Target: L-threonylcarbamoyladenylate synthase, from Bacteria division Kazan-3B-28: MEIIKINPRQIDPGAIEVVWEVLLRGGVIVYPTDTVYGIGAVISSEVAIERIKRIKGRTNAKPISIMVRDIDMAEDYAVVKPGIERYLPGPYTVLLSKTDKVGRWISSSNLVGVRIPDYPFTRALMQQMIEPITTTSANLSGHPPVHSIESLTQQLEDKINEIDLIVDAGELPYNPPSILVSMAE
Starting design, a 94-residue minibinder and the first current lead: MSEEEKKVKKFTEEVKEKLKKLLREEAEKLVKEEASQSDLAAGAKKILERVYEELKKKYKVKDPERIFYRAARDDVKEYIKIAEEAEKKRKEKK

This is the structural model for those sequences.
Amino acid sequence: MEIIKINPRQIDPGAIEVVWEVLLRGGVIVYPTDTVYGIGAVISSEVAIERIKRIKGRTNAKPISIMVRDIDMAEDYAVVKPGIERYLPGPYTVLLSKTDKVGRWISSSNLVGVRIPDYPFTRALMQQMIEPITTTSANLSGHPPVHSIESLTQQLEDKINEIDLIVDAGELPYNPPSILVSMAE
Amino acid sequence: MSEEEKKVKKFTEEVKEKLKKLLREEAEKLVKEEASQSDLAAGAKKILERVYEELKKKYKVKDPERIFYRAARDDVKEYIKIAEEAEKKRKEKK
């Protein structure tokens, strides 16, 4: 498990390259967003996503959200509706009907949550991604979301060692988690 | 230079040589077919996996996964660039 520190006001391209390389080989990352610290991996890696579920103590009941670069990218993975640009980019998770490009390890139902966080790090990272990454809060299931890596370490204890790379942007503003908006029908 | 360092260097050179050719060919093919973003992603992933398995066996370097994906970086970026430029051109014609 590695930790890199970033300046959220001045994203170092070298840091993006490190994160991108970890994701490309199917690693699990913790990263800052416009809301809380998130945990993710590329959506094609069932192994990595099952590891995220174990870290969080998450059951298979609810779909995991995906982060996309833009609305055009989202159209391959979800049935996009007019007016979605009101919510994406932004602190929203938009629930949509999924396409067959979204594996059952992401969602066993017909739905998928979609995000485009309005945050410099995630925006820079997703410009280089060829597929979505999963996005969900890094906290243990049923526990408060975290706004610092120190709080995450205290909450996760030994489970933090199952994360391949932590992107530490310091203490995030105390924003709430993303707001769920359904546009599925 | 140690023997391991010499193996890593040859491994890296052949990774770059094979991926430069194969990824460019795949990108151009899929762009011509107007393939979706997800098809482009699947195409790249298949090529990376195939080349990784072949060259890992050939060179038997230590920590081959990290070395491979670091070596692949520039060619994957070029693949994405080709796909993005083609999509931009299609949107400009609409």

Every structure and every binding outcome described here is a computer prediction, not a laboratory measurement.

## Candidate 1: E65L

E65L, when placed in the current lead, is predicted to shift binding to the target unfavorably. Glu65 sits on the binder's helix 3 and lies against the target's Arg25. With leucine, the model no longer settles on a trustworthy placement, so no new contact can be read. Losing a negative charge beside a positive one probably hurts. The lead keeps Glu65.

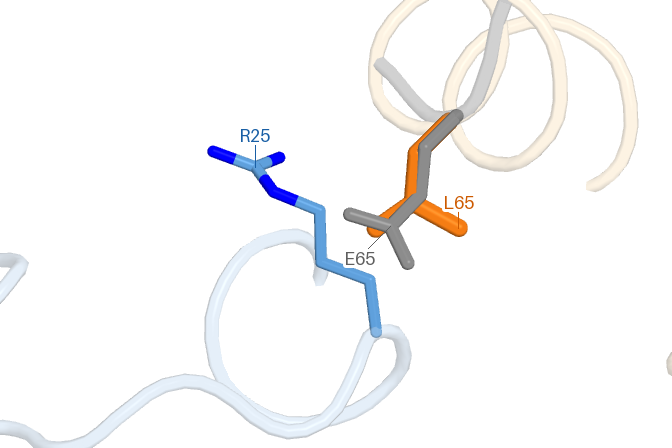
E65L beside the target's Arg25, with the old side chain in gray, the new one in orange and the target in blue. The close-ups each come from a single predicted structure, whose polar contacts are dashed; the text counts only contacts that most of the models share.

## Candidate 2: I80Y

Bearing the I80Y substitution, the binder is predicted to bind the target less strongly. Ile80, further along helix 3, rests against the target's Ile130, and the new tyrosine still does. The contact survives, so its loss cannot be the explanation; perhaps the larger aromatic side chain fits less well here. Ile80 stays in the lead.

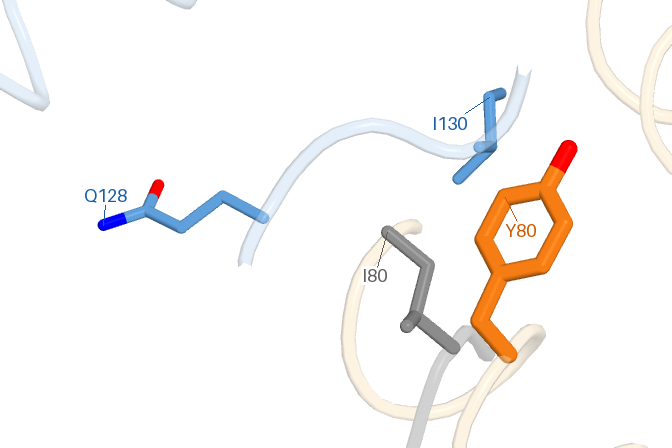
I80Y near the target's Gln128 and Ile130.

## Candidate 3: S36N

For S36N, predicted binding to the target is lower. Ser36 lies in the loop just before the binder's helix 2 and only grazes the target's Asp76. Asparagine makes fuller contact with that same residue, yet the candidate falls behind. The contacts don't explain this result. The lead is unchanged.

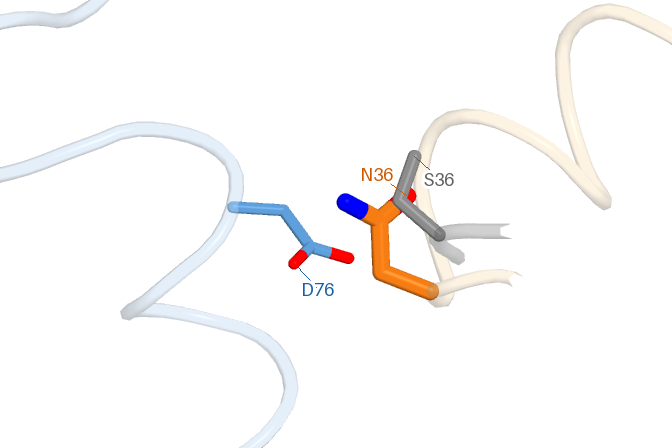
S36N at the target's Asp76.

## Candidate 4: S38D

S38D yields a binder that, compared to the current lead, is predicted to grip the target far less firmly. Ser38, on helix 2, gives a backbone hydrogen bond to the target's Asp76 and also touches Tyr77 and Lys101. With aspartate, the predicted pose becomes unreliable. A second negative charge close to Asp76 likely brings repulsion, which nearby Lys101 evidently does not offset. Ser38 remains.

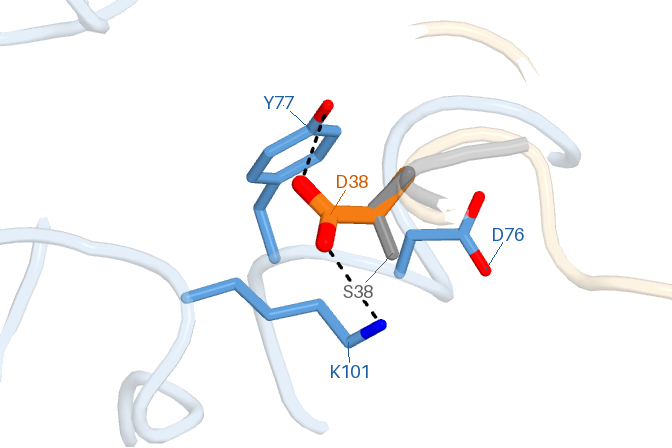
S38D among the target's Asp76, Tyr77 and Lys101.

## Candidate 5: R66K

The R66K variant of the binder is predicted to engage the target about as strongly as the current lead does. Arg66, on helix 3, sits near the target's Arg25, a pairing of like charges. Lysine keeps the positive charge and makes only marginal contact with Arg25. One basic residue replacing another probably changes little. The substitution is not carried forward.

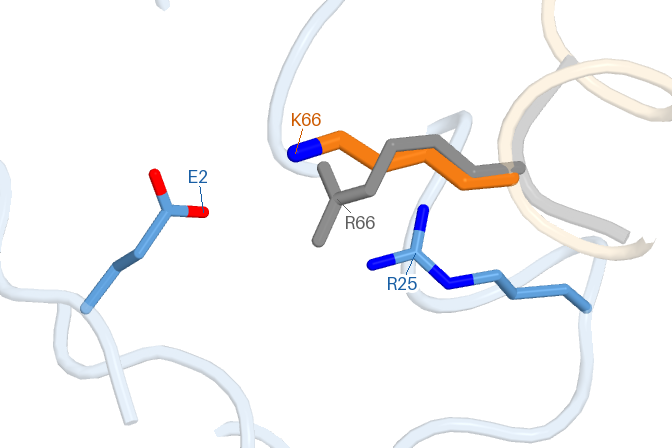
R66K near the target's Glu2 and Arg25.

## Candidate 6: I80F

I80F, when placed in the current lead, is predicted to shift binding to the target very unfavorably. This is the helix 3 position that touches the target's Ile130. Phenylalanine is nonpolar, as isoleucine is, but the model loses confidence in the pose. Since tyrosine also lowers predicted binding here, an aromatic ring may simply be too bulky for the site. Ile80 stays.

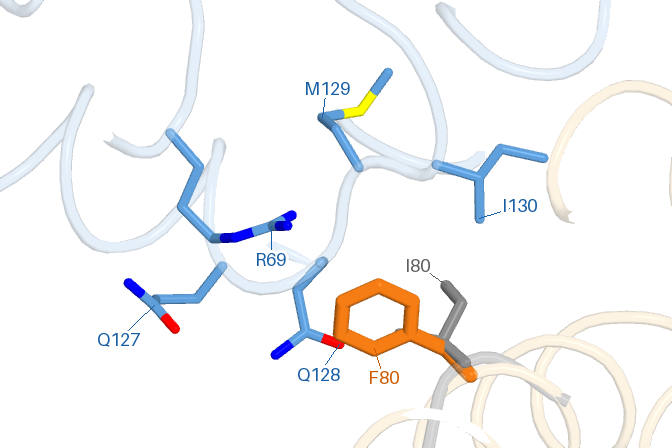
I80F facing the target's Ile130, with Arg69, Gln127, Gln128 and Met129 nearby.

## Candidate 7: A41R

Bearing the A41R substitution, the binder is predicted to bind the target far less strongly. Ala41, on helix 2, nestles against the target's Ile130. Arginine replaces a small, nonpolar side chain with a long, charged one, and no dependable pose results. Its size, its charge or both could be unwelcome beside Ile130. Ala41 is retained.

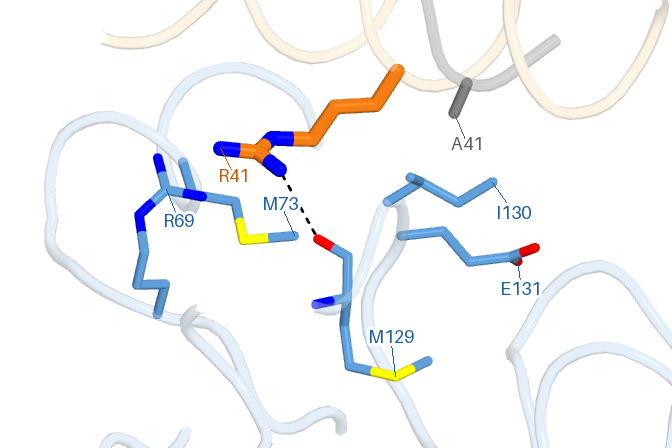
A41R near the target's Ile130, with Arg69, Met73, Met129 and Glu131 also drawn.

## Candidate 8: Y69R

For Y69R, predicted binding to the target is much lower. Tyr69, on helix 3, lies over the target's Leu24 and Arg25. Arginine leaves the model without a reliable pose. The likely cost is the aromatic surface that tyrosine offers to both residues. The lead keeps Tyr69.

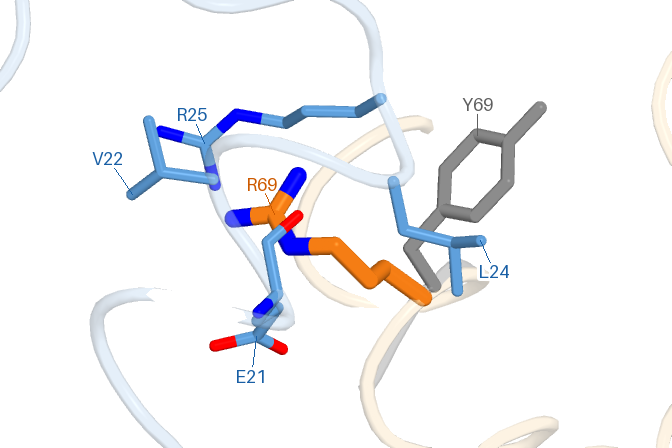
Y69R, laid onto the earlier design's pose, near the target's Glu21, Val22, Leu24 and Arg25.

## Candidate 9: R70M

R70M yields a binder that, compared to the current lead, is predicted to grip the target far less firmly. Arg70, next along helix 3, makes only slight contact with the target's Glu21. Methionine removes the positive charge, and the pose is no longer dependable. Lost attraction to Glu21 is a plausible reason, though so light a contact hardly accounts for so large a drop. Arg70 stays.

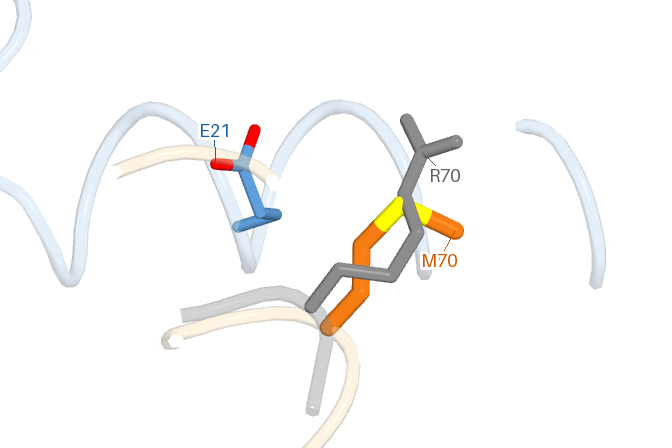
R70M at the target's Glu21.

## Candidate 10: K91Y

The K91Y variant of the binder is predicted to engage the target less strongly than the current lead does. Lys91, near the binder's C-terminal end, forms a salt bridge with the target's Asp72. Tyrosine holds no lasting contact with the target. The loss of a positive charge opposite an acid probably explains the decline. Lys91 remains in the lead.

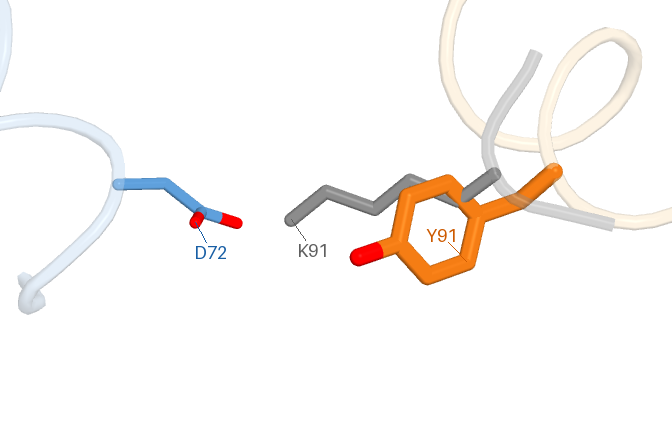
K91Y beside the target's Asp72.

## Candidate 11: Y69E

Y69E, when placed in the current lead, is predicted to shift binding to the target very unfavorably. Tyr69 again gives up its place against the target's Leu24 and Arg25, and again no trustworthy pose emerges. Glutamate could in principle attract Arg25, whereas arginine could not, yet both fail badly in the predictions. That points to tyrosine's aromatic bulk, rather than charge, as what matters here. The lead is unchanged.

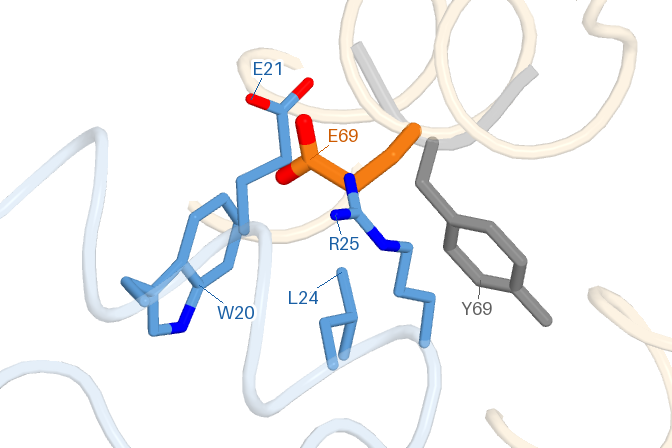
Y69E, laid onto the earlier design's pose, near the target's Trp20, Glu21, Leu24 and Arg25.

## Candidate 12: R70L

Bearing the R70L substitution, the binder is predicted to bind the target far less strongly. Arg70's light contact with the target's Glu21 is at stake once more, and leucine leaves the pose uncertain. Like methionine, it is nonpolar and cannot offer Glu21 a positive charge, which may be the shared weakness. Arg70 is kept.

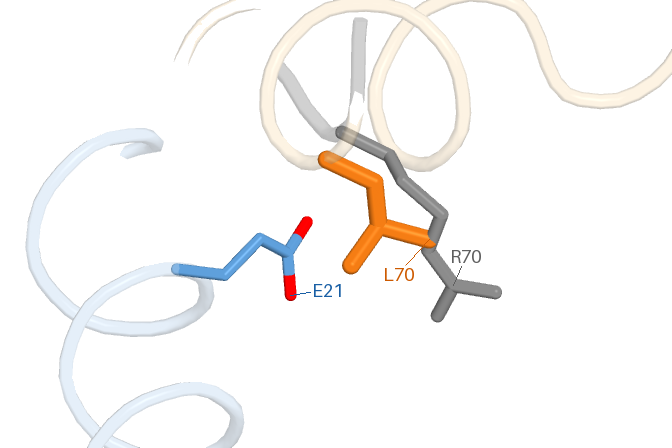
R70L at the target's Glu21.

## Candidate 13: A41S

For A41S, predicted binding to the target is much lower. Serine is only slightly larger than the alanine that sits against the target's Ile130, but it is polar, and the model finds no confident placement. A hydroxyl facing a nonpolar neighbor may be poorly suited, although the size of the drop is surprising for so small a change. Ala41 stays.

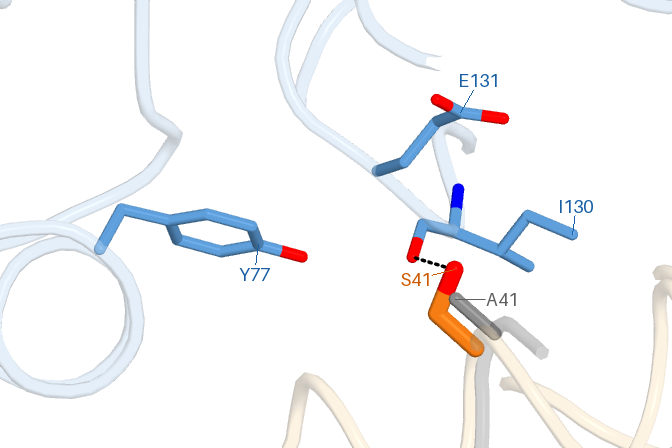
A41S near the target's Tyr77, Ile130 and Glu131.

## Candidate 14: Q37L

Q37L yields a binder that, compared to the current lead, is predicted to grip the target more firmly. Gln37, on helix 2, contributes a backbone hydrogen bond to the target's Asp76. Leucine's side chain instead reaches the target's Ile130, a match of nonpolar surfaces that probably helps. Elsewhere, Val76 now touches Leu24, Lys77 touches Trp20 and Lys91 rests on Asp72. Q37L is carried forward, and this design becomes the current lead.

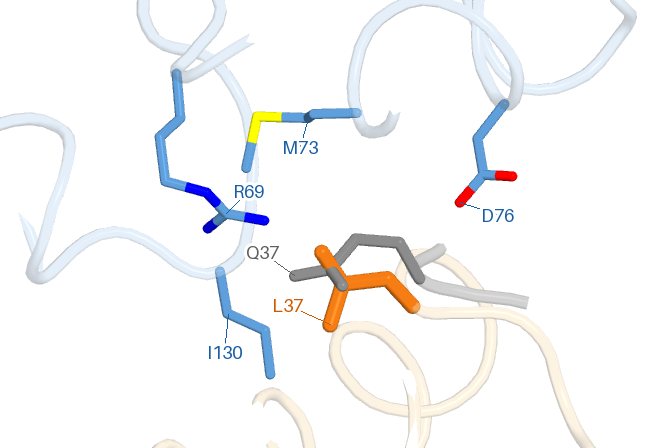
Q37L near the target's Ile130, with Arg69, Met73 and Asp76 also drawn.

## Candidate 15: S38A

The S38A variant of the binder is predicted to engage the target more strongly than the current lead does, with Leu37 already in place. Ser38 has both a backbone and a side-chain hydrogen bond to the target's Asp76. Alanine gives up the side-chain bond but keeps the backbone one, along with contacts to Asp76, Tyr77 and Lys101. The contacts alone don't account for the gain; a small nonpolar side chain may just suit this spot better. S38A is carried forward.

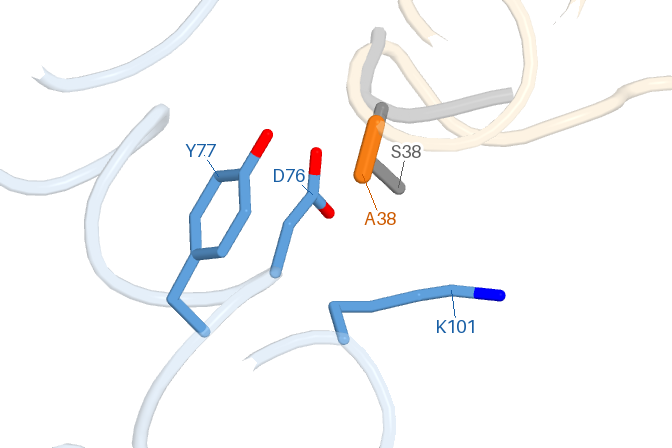
S38A among the target's Asp76, Tyr77 and Lys101.

## The final design

The overall best is the starting design with Q37L and S38A together. It is predicted to bind far better than the start, in a confident pose.

Final design: MSEEEKKVKKFTEEVKEKLKKLLREEAEKLVKEEASLADLAAGAKKILERVYEELKKKYKVKDPERIFYRAARDDVKEYIKIAEEAEKKRKEKK

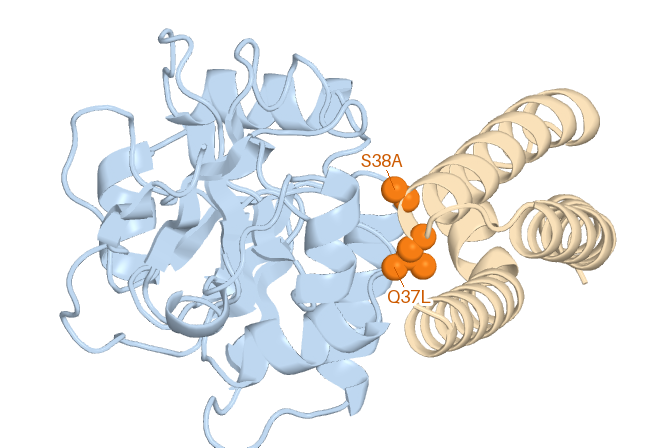
The whole final complex, with the target in pale blue, the binder in pale orange and the substituted side chains Leu37 and Ala38 as orange spheres.

## What this target wants from a binder

The predictions favor two binder helices with different jobs. On helix 2, small or nonpolar side chains do best around the target's Ile130 and Asp76: leucine at 37, alanine at 38 and alanine at 41. An acid at 38 is best avoided, as are arginine and even serine at 41. In the loop before it, serine at 36 is preferred to asparagine.

On helix 3, Tyr69 looks essential against Leu24 and Arg25, since neither charge tried there can replace it. Arg70 should stay basic: in the final pose it forms a salt bridge with Glu21, and both nonpolar replacements fare far worse. Glu65 suits Arg25 better than leucine does, and Lys91 suits the acidic patch of Asp72 and Glu75 better than tyrosine. Isoleucine at 80 is favored over either aromatic ring, while position 66 accepts arginine or lysine alike.

Other contacts in the final pose, such as Asp39 with Lys101 and Lys77 with Glu17, look sensible by charge, but no substitution tests them. The broad lesson is to match charge at the target's charged residues, keep the surface near Ile130 nonpolar and without excess bulk, and remember that an added contact, as with S36N, does not guarantee stronger predicted binding.